# Substitutions in a minibinder against a phage head closure protein

The target is a phage head closure protein from Carnobacterium, or possibly one domain of it.

Target sequence: MKPRAYEPLNDGLLEYGTIKTVRDANNKIDKTADPFNKVGELFFNFINTRQGDYEQYGGKTQIVDEKVKTYFDNGVQKSHKVRIEGVEYDITAVDPDANRIFMYWYLTKVGEAQYV

Starting binder sequence: QESKYYEFMIEDAINYIRTGSKKKQKLGIRALKYLRPDEETLKRVFEEAGGDEKLFQKVLKKIESQ

Here is the predicted structure of the unmutated complex.
């Protein structure tokens, strides 16, 4: 049996996508509809953050709450939102590795009820 | 180009299904529905990952039923 060249991404499956306000027939915000529009899904591992990650990406006004590793994916944009197990995040940065096999996401938690 | 990681993602999904908790097994199925592998590709990667034919047929039914 041939060993796998890369460690599997065992920590879960994230979704990324756009937010678009849903409106009813009267052009009012439909608070019962999920505004999240999935663009893609990727398996991930959680990665421990380092002090340099906080200084480079977190800063005074923005906190990096999670760092995750996925396979490289050209479809990801900083304007996307991320969901992991019902928790929503903003993307602070996405950093492909030198050989573009993996990429690292620096995420800031925004909560679960950000539909307004 | 993005296809070079496609089979790694299929393999990861199969491993979630073969070795994961009930929660992870559901994530593996969800990922396969998203990836939409053809049956030949799925079978080949499934066999390379050490899955058996009974489990393969069960997985096929689950991804086709939705």
């Amino acid at each position: 049996m041939k060993p796998r060249a890369y460690e599997p991404l065992n920590d879960g499956l994230l979704e990324y996508g756009t937010i678009k306000t849903v409106r009813d027939a009267n052009n009012k915000i439909d608070k019962t509809a999920d505004p999240f529009n999935k663009v893609g899904e990727l398996f991930f591992n959680f990665i421990n953050t380092r002090q340099g990650d906080y200084e480079q990406y977190g800063g005074k006004t923005q906190i990096v709450d999670e760092k995750v590793k996925t396979y490289f994916d050209n479809g990801v944009q900083k304007s996307h939102k991320v969901r992991i197990e019902g928790v929503e995040y903003d993307i602070t940065a996405v950093d492909p590795d030198a050989n573009r096999i993996f990429m690292y996401w620096y995420l800031t938690k925004v909560g679960e009820a950000q539909y307004v | 180009q993005e296809s070079k990681y496609y089979e790694f993602m299929i393999e990861d999904a199969i491993n979630y299904i073969r070795t994961g908790s009930k929660k992870k097994q559901k994530l593996g199925i969800r990922a396969l529905k998203y990836l939409r592998p053809d049956e030949e590709t799925l079978k080949r990667v499934f066999e390379e990952a050490g899955g058996d034919e009974k489990l393969f047929q069960k997985v096929l039914k689950k991804i086709e039923s939705q």

All structures and outcomes here are computed predictions, and none has been checked by experiment.

## Contacts around target residues L13, E41 and F43

The first candidate carries Y16→K in binder helix 1, where the tyrosine hydrogen-bonds to the target backbone from L9 through G12 and rests against N10, G12 and F43. The modelled interaction gets weaker, so the starting design remains the parent. Lysine still reaches the target's L9 backbone, N10 and F43, but the other backbone bonds disappear, as does a salt bridge from binder K23 to target E85. A flexible chain probably cannot reproduce the combined packing and hydrogen bonding of the phenol ring.

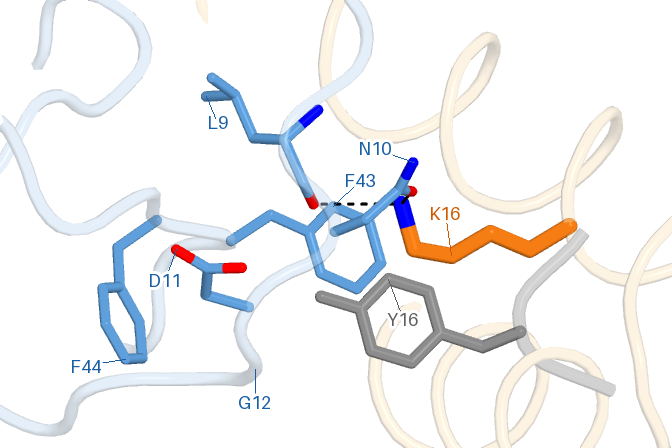
Y16→K near target L9 through G12 and F43, with the old side chain in gray, the new one in orange and target residues in blue. Here and below, any dashes link polar atoms that lie close in one sampled model; a bond that most other predictions lack is treated as absent in the text.

In binder helix 2, R30→A replaces an arginine that lies against target L13 and forms a salt bridge with E41. The substitution is expected to reduce affinity. Alanine only grazes those residues, and the loss of both reach and positive charge is the likely cost.

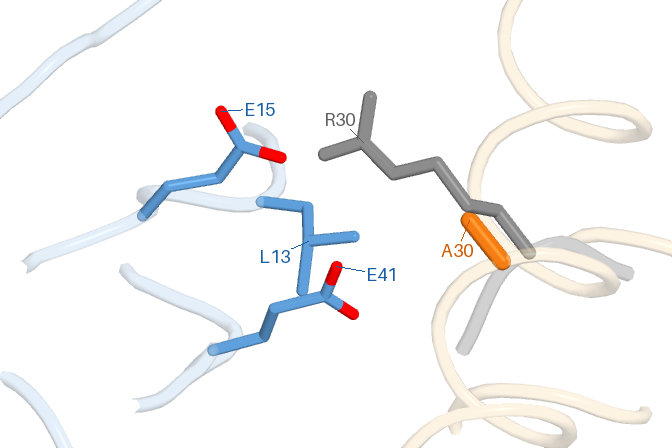
R30→A beside target L13, E15 and E41.

Y34→F removes the hydroxyl from a helix 2 ring that covers target G40 and E41. This candidate scores about level with the parent and is not retained. Phenylalanine keeps both contacts and also touches target K38, suggesting that the hydroxyl contributes little.

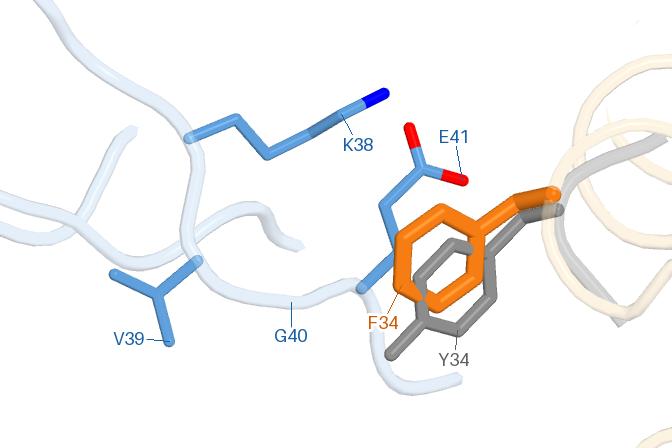
Y34→F with the target stretch from K38 to E41.

Binder M9, in helix 1, sits against target L42 and Y71. The substitution M9→N is predicted to be deleterious. Asparagine makes only glancing contact with target F43 and Y71, and binder D12 loses its hydrogen bond to Y71. A short polar amide seems poorly matched to this hydrophobic patch.

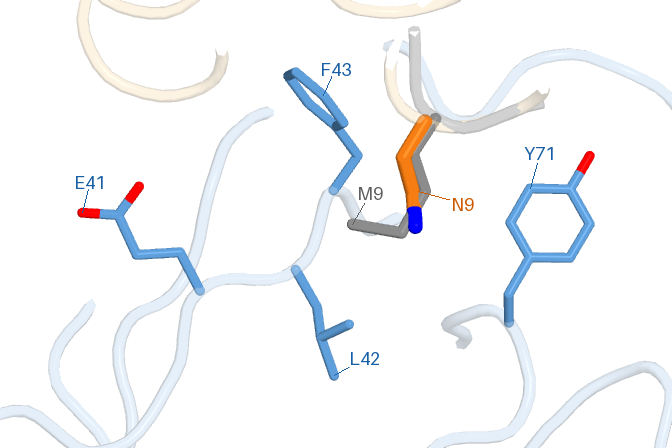
M9→N among target E41, L42, F43 and Y71.

R30→N puts a neutral amide in place of the binder arginine that contacts target L13 and E41. The candidate scores far below the parent. No reliable binding arrangement emerges, so there are no new contacts to interpret. Losing the charge may contribute, but it does not explain why asparagine fares worse than alanine.

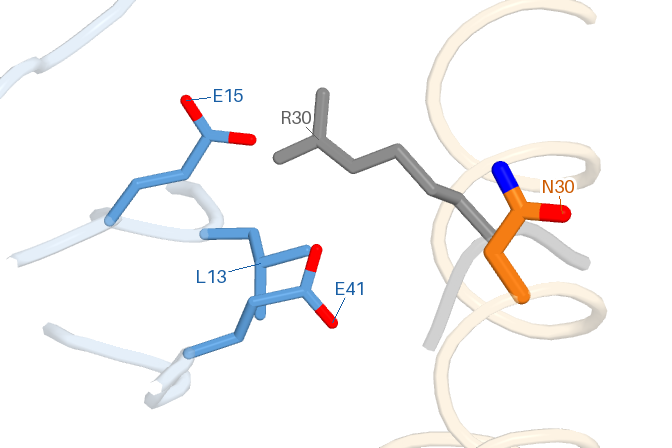
R30→N shown with target L13, E15 and E41.

T19→S alters a position in binder helix 1 that has no consistent contact with the target. The change is predicted to be neutral, and the parent is kept. Serine also stays clear of the target, so the missing methyl group presumably matters little.

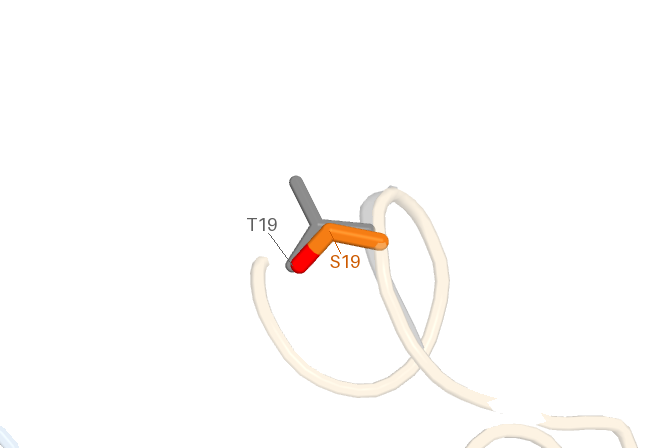
T19→S, with no target residue near enough to draw.

A31→V enlarges a small helix 2 side chain tucked against target L13 and F43. It is predicted to destabilize the complex. Valine touches the same residues, but binder M9 separates from target L42, and binder Y34 leaves target G40 and E41. The branched side chain may act as a wedge where the helix needs to lie close.

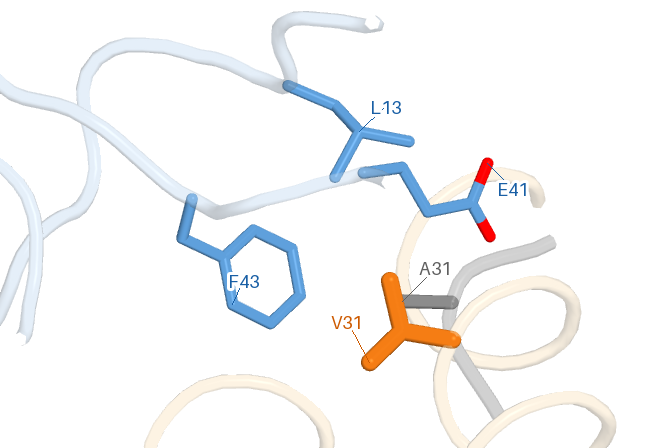
A31→V next to target L13, E41 and F43.

## The Y71 patch and the glutamates on the target strands

Y5→V replaces a helix 1 tyrosine that contacts target Y71 and I101 and hydrogen-bonds to the backbone of R100. The substitution is expected to enhance affinity, and this candidate becomes the parent. Valine retains only the Y71 contact, while binder D12 gains a hydrogen bond to the backbone of target L9. The contacts alone do not explain the gain, though a smaller side chain might let the helix settle more comfortably.

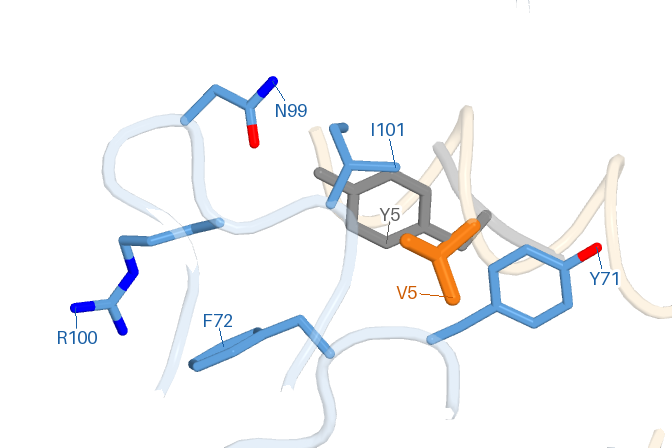
Y5→V with target Y71, F72, R100 and I101.

In this parent, binder M9 lies against target L42, F43 and Y71. With M9→L, the modelled interaction gets much weaker. Leucine reaches only Y71, and helix 2 also loosens: binder A31 loses target L13, and binder Y34 loses target G40 and E41. Hydrophobic character is apparently insufficient here, and the site may need the length and flexibility of unbranched methionine.

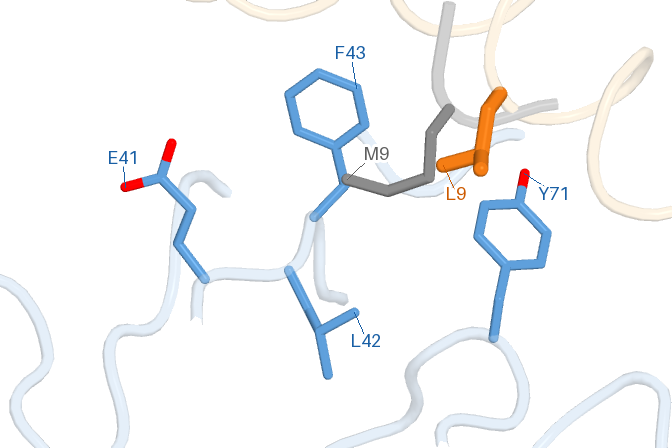
M9→L beside target L42, F43 and Y71.

R30→K exchanges one positive side chain for another at the binder position that touches target L13 and pairs with E41. It is predicted to be beneficial and joins V5 in the new parent. Lysine preserves those contacts and adds a salt bridge to target E15, despite approaching the positive charge of target K38. Engaging both glutamates probably outweighs that repulsion, and a preference for positive charge fits the poorer results for alanine and asparagine.

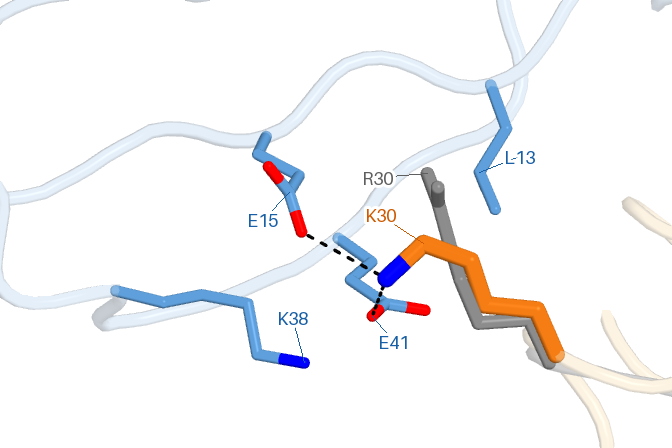
R30→K among target L13, E15, K38 and E41.

V5→I lengthens by one carbon the binder valine that touches target Y71. Predicted affinity is essentially unchanged, so valine stays. Isoleucine reaches target F72 as well as Y71, to no evident advantage. Either of these compact aliphatic residues seems to suit the position.

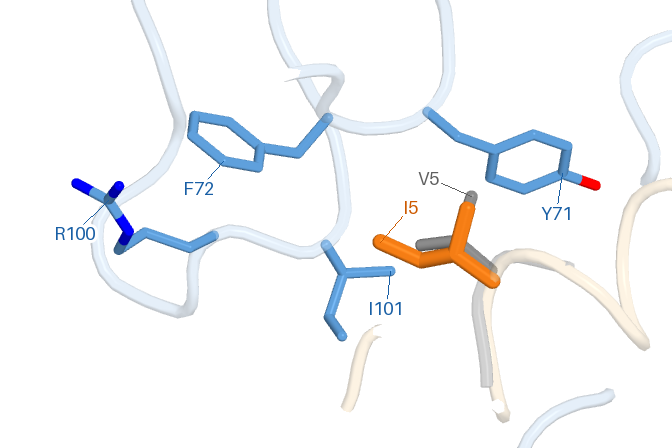
V5→I near target Y71, F72, R100 and I101.

M9→N is now made in the parent carrying V5 and K30, again removing the methionine that contacts target L42, F43 and Y71. It is predicted to be strongly deleterious. The binder cannot be placed on the target with confidence, which is consistent with M9 serving as a hydrophobic anchor. Why the penalty is larger in this parent is unclear.

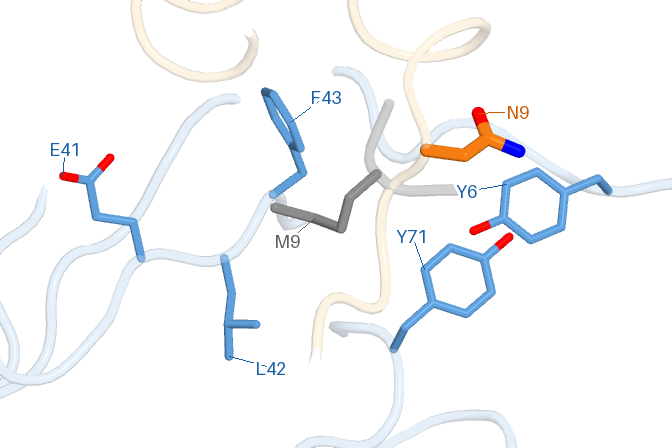
M9→N shown with target Y6, L42, F43 and Y71.

## The target's N-terminal loop, its strand face and the binder periphery

D12→V replaces a well-connected aspartate in binder helix 1. It forms a salt bridge with target R4, hydrogen-bonds to Y71 and the L9 backbone, and touches P8, F43 and Y71. The candidate scores about the same as the parent, which is retained. Valine keeps the packing but none of the polar bonds, and binder Y16 loses its bond to the target N10 backbone. Those bonds may only just repay the cost of stripping water from a charged group, making a nonpolar residue an even trade.

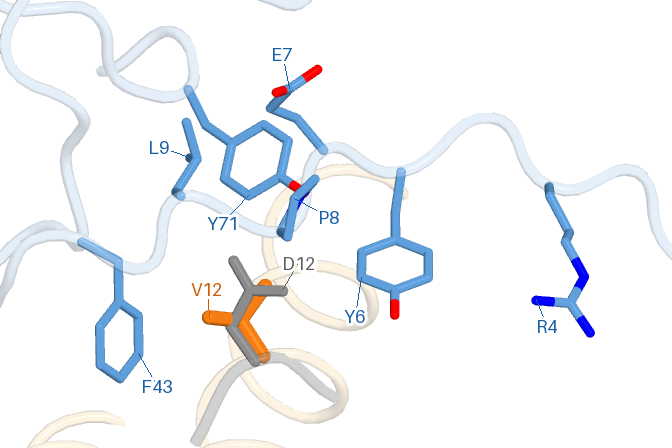
D12→V surrounded by target R4, P8, L9, F43 and Y71.

Y34→Q swaps the binder ring over target G40 and E41 for a flexible amide. A large reduction in affinity is expected. Glutamine scarcely reaches E41, while binder M9 loses target L42 and F43 and binder A31 loses target L13. Since phenylalanine is tolerated, the ring is probably the key feature, lying flat where glycine leaves the strand exposed.

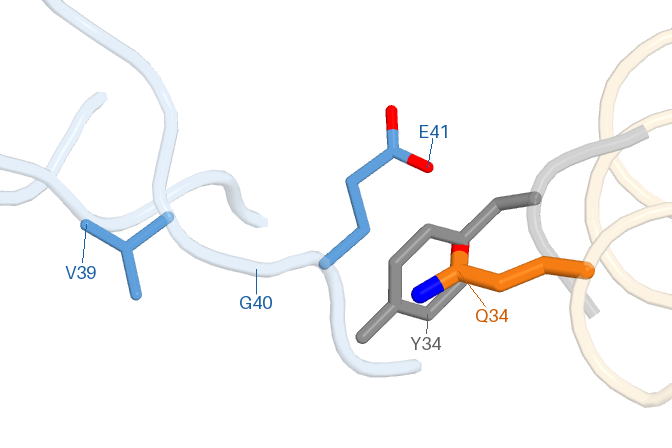
Y34→Q alongside target V39, G40 and E41.

G50→L adds a side chain to a binder loop position that makes no lasting contact with the target. The candidate scores below the parent. Leucine forms no stable contact either, so the interface offers no explanation. One possibility is that the loop relies on a backbone conformation that glycine adopts more easily.

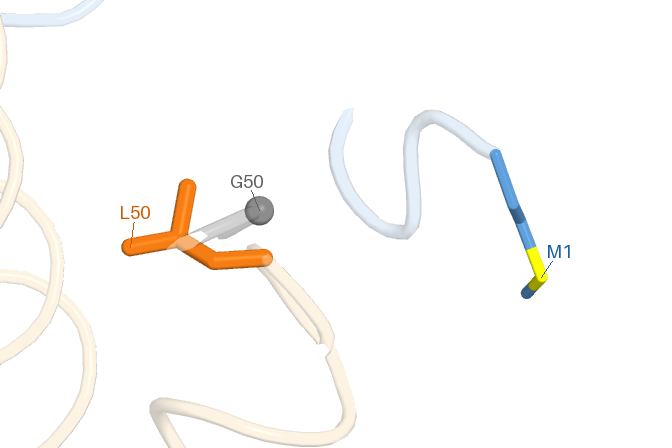
G50→L with target M1.

Binder F8, in helix 1, leans on target R4, Y6 and Y71. The substitution F8→L is predicted to be neutral and is not carried forward. Leucine keeps Y6 and Y71, and binder K4 picks up a contact with target Y6. A sizeable hydrophobic group appears sufficient here, even without a ring.

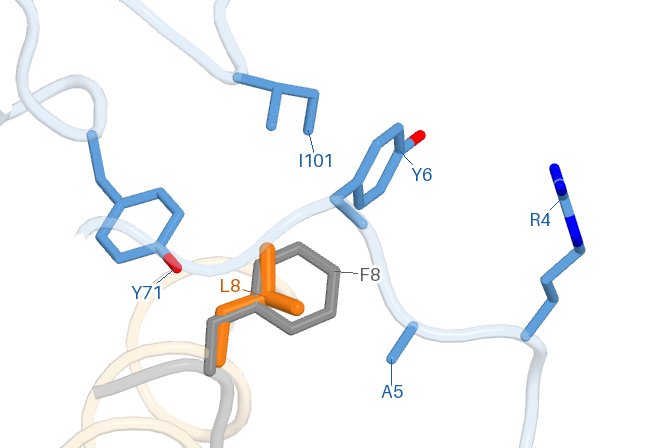
F8→L near target R4, Y6, Y71 and I101.

V45→L changes a residue in binder helix 3 that lies away from the interface. The modelled interaction holds steady, and the parent stays as it is. Leucine likewise does not engage the target, and the binder seems to accommodate the extra carbon.

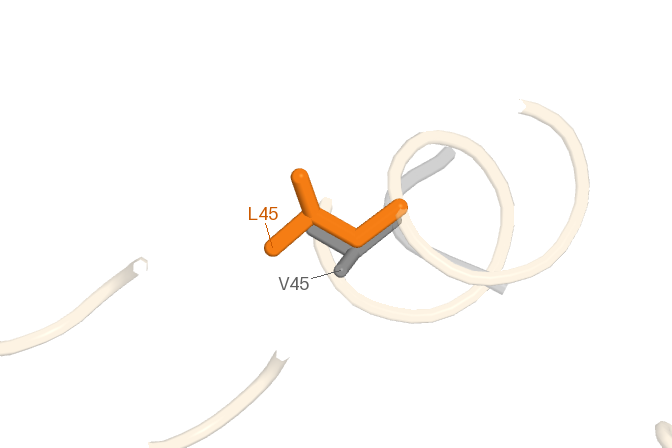
V45→L, with no target residue within drawing range.

L27→H introduces an imidazole ring where a helix 2 leucine meets target L13. It is predicted to destabilize the complex severely. Histidine still touches L13, and binder V5 gains target I101, but binder M9 loses target L42 and F43, and binder Y16 loses its bond to the target N10 backbone. The flat, more polar ring probably fits L13 poorly and shifts the binder enough to disturb helix 1.

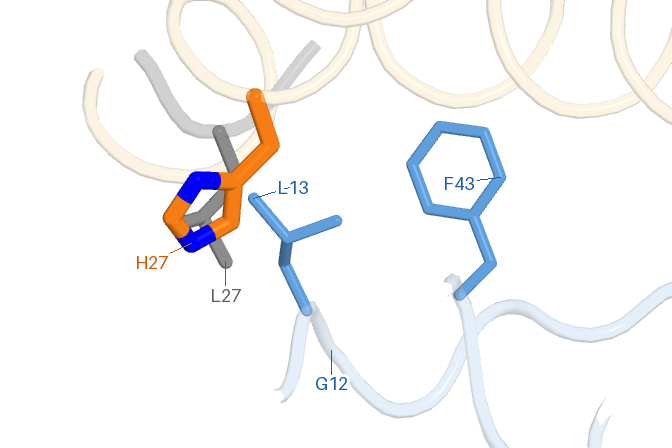
L27→H beside target G12, L13 and F43.

K54→E reverses a charge in binder helix 4, at a position with no persistent target contact. No appreciable change in affinity is expected, and the substitution is not adopted. Glutamate also finds no partner on the target, so this charge is probably too remote to matter.

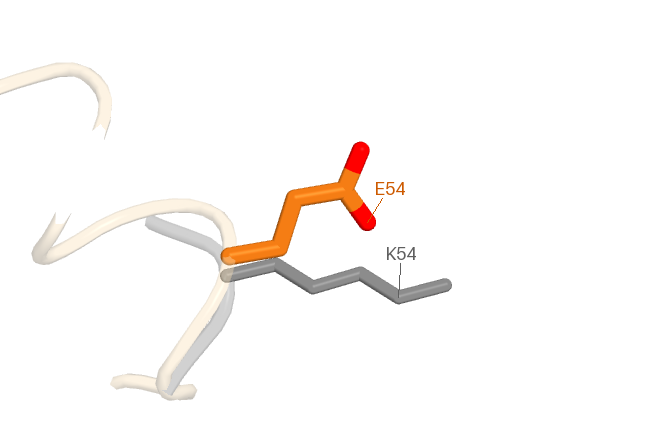
K54→E, with no target residue close enough to appear.

## The interface as a whole

The best design carries Y5→V and R30→K. It scores far above the starting design, and its interface is predicted with confidence.

Final binder sequence: QESKVYEFMIEDAINYIRTGSKKKQKLGIKALKYLRPDEETLKRVFEEAGGDEKLFQKVLKKIESQ

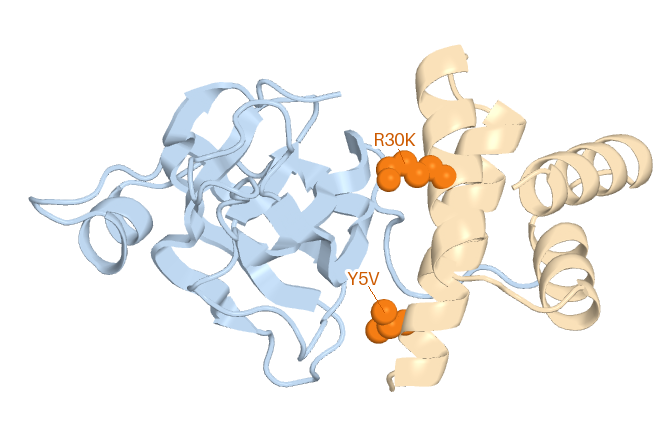
The final complex, with the target in pale blue, the binder in pale orange and the side chains changed by Y5→V and R30→K as orange spheres.

The predictions favor a binder that lays helices 1 and 2 closely over the hydrophobic surface formed by target L13, L42, F43 and Y71. On helix 1, they favor methionine at position 9 to reach across L42, F43 and Y71, and tyrosine at position 16 to bond with the target backbone from L9 through G12. Binder position 5 does better with valine or isoleucine than with tyrosine. Positions 8 and 12 are more permissive, accepting leucine and valine respectively.

On helix 2, the preferred residues are leucine at position 27 against target L13, a small alanine at 31, and an aromatic ring at 34 over target G40 and E41. Binder position 30 calls for a long, positively charged side chain, and lysine, which pairs with target E15 and E41, is the best of those tried.

The substitutions at binder positions 19, 45 and 54, away from the interface, offer no predicted gain, and the loop glycine at 50 is best left in place. At the interface, the predictions argue against a short polar or branched residue at 9, lysine at 16, histidine at 27, short neutral residues at 30, added bulk at 31 and loss of the ring at 34.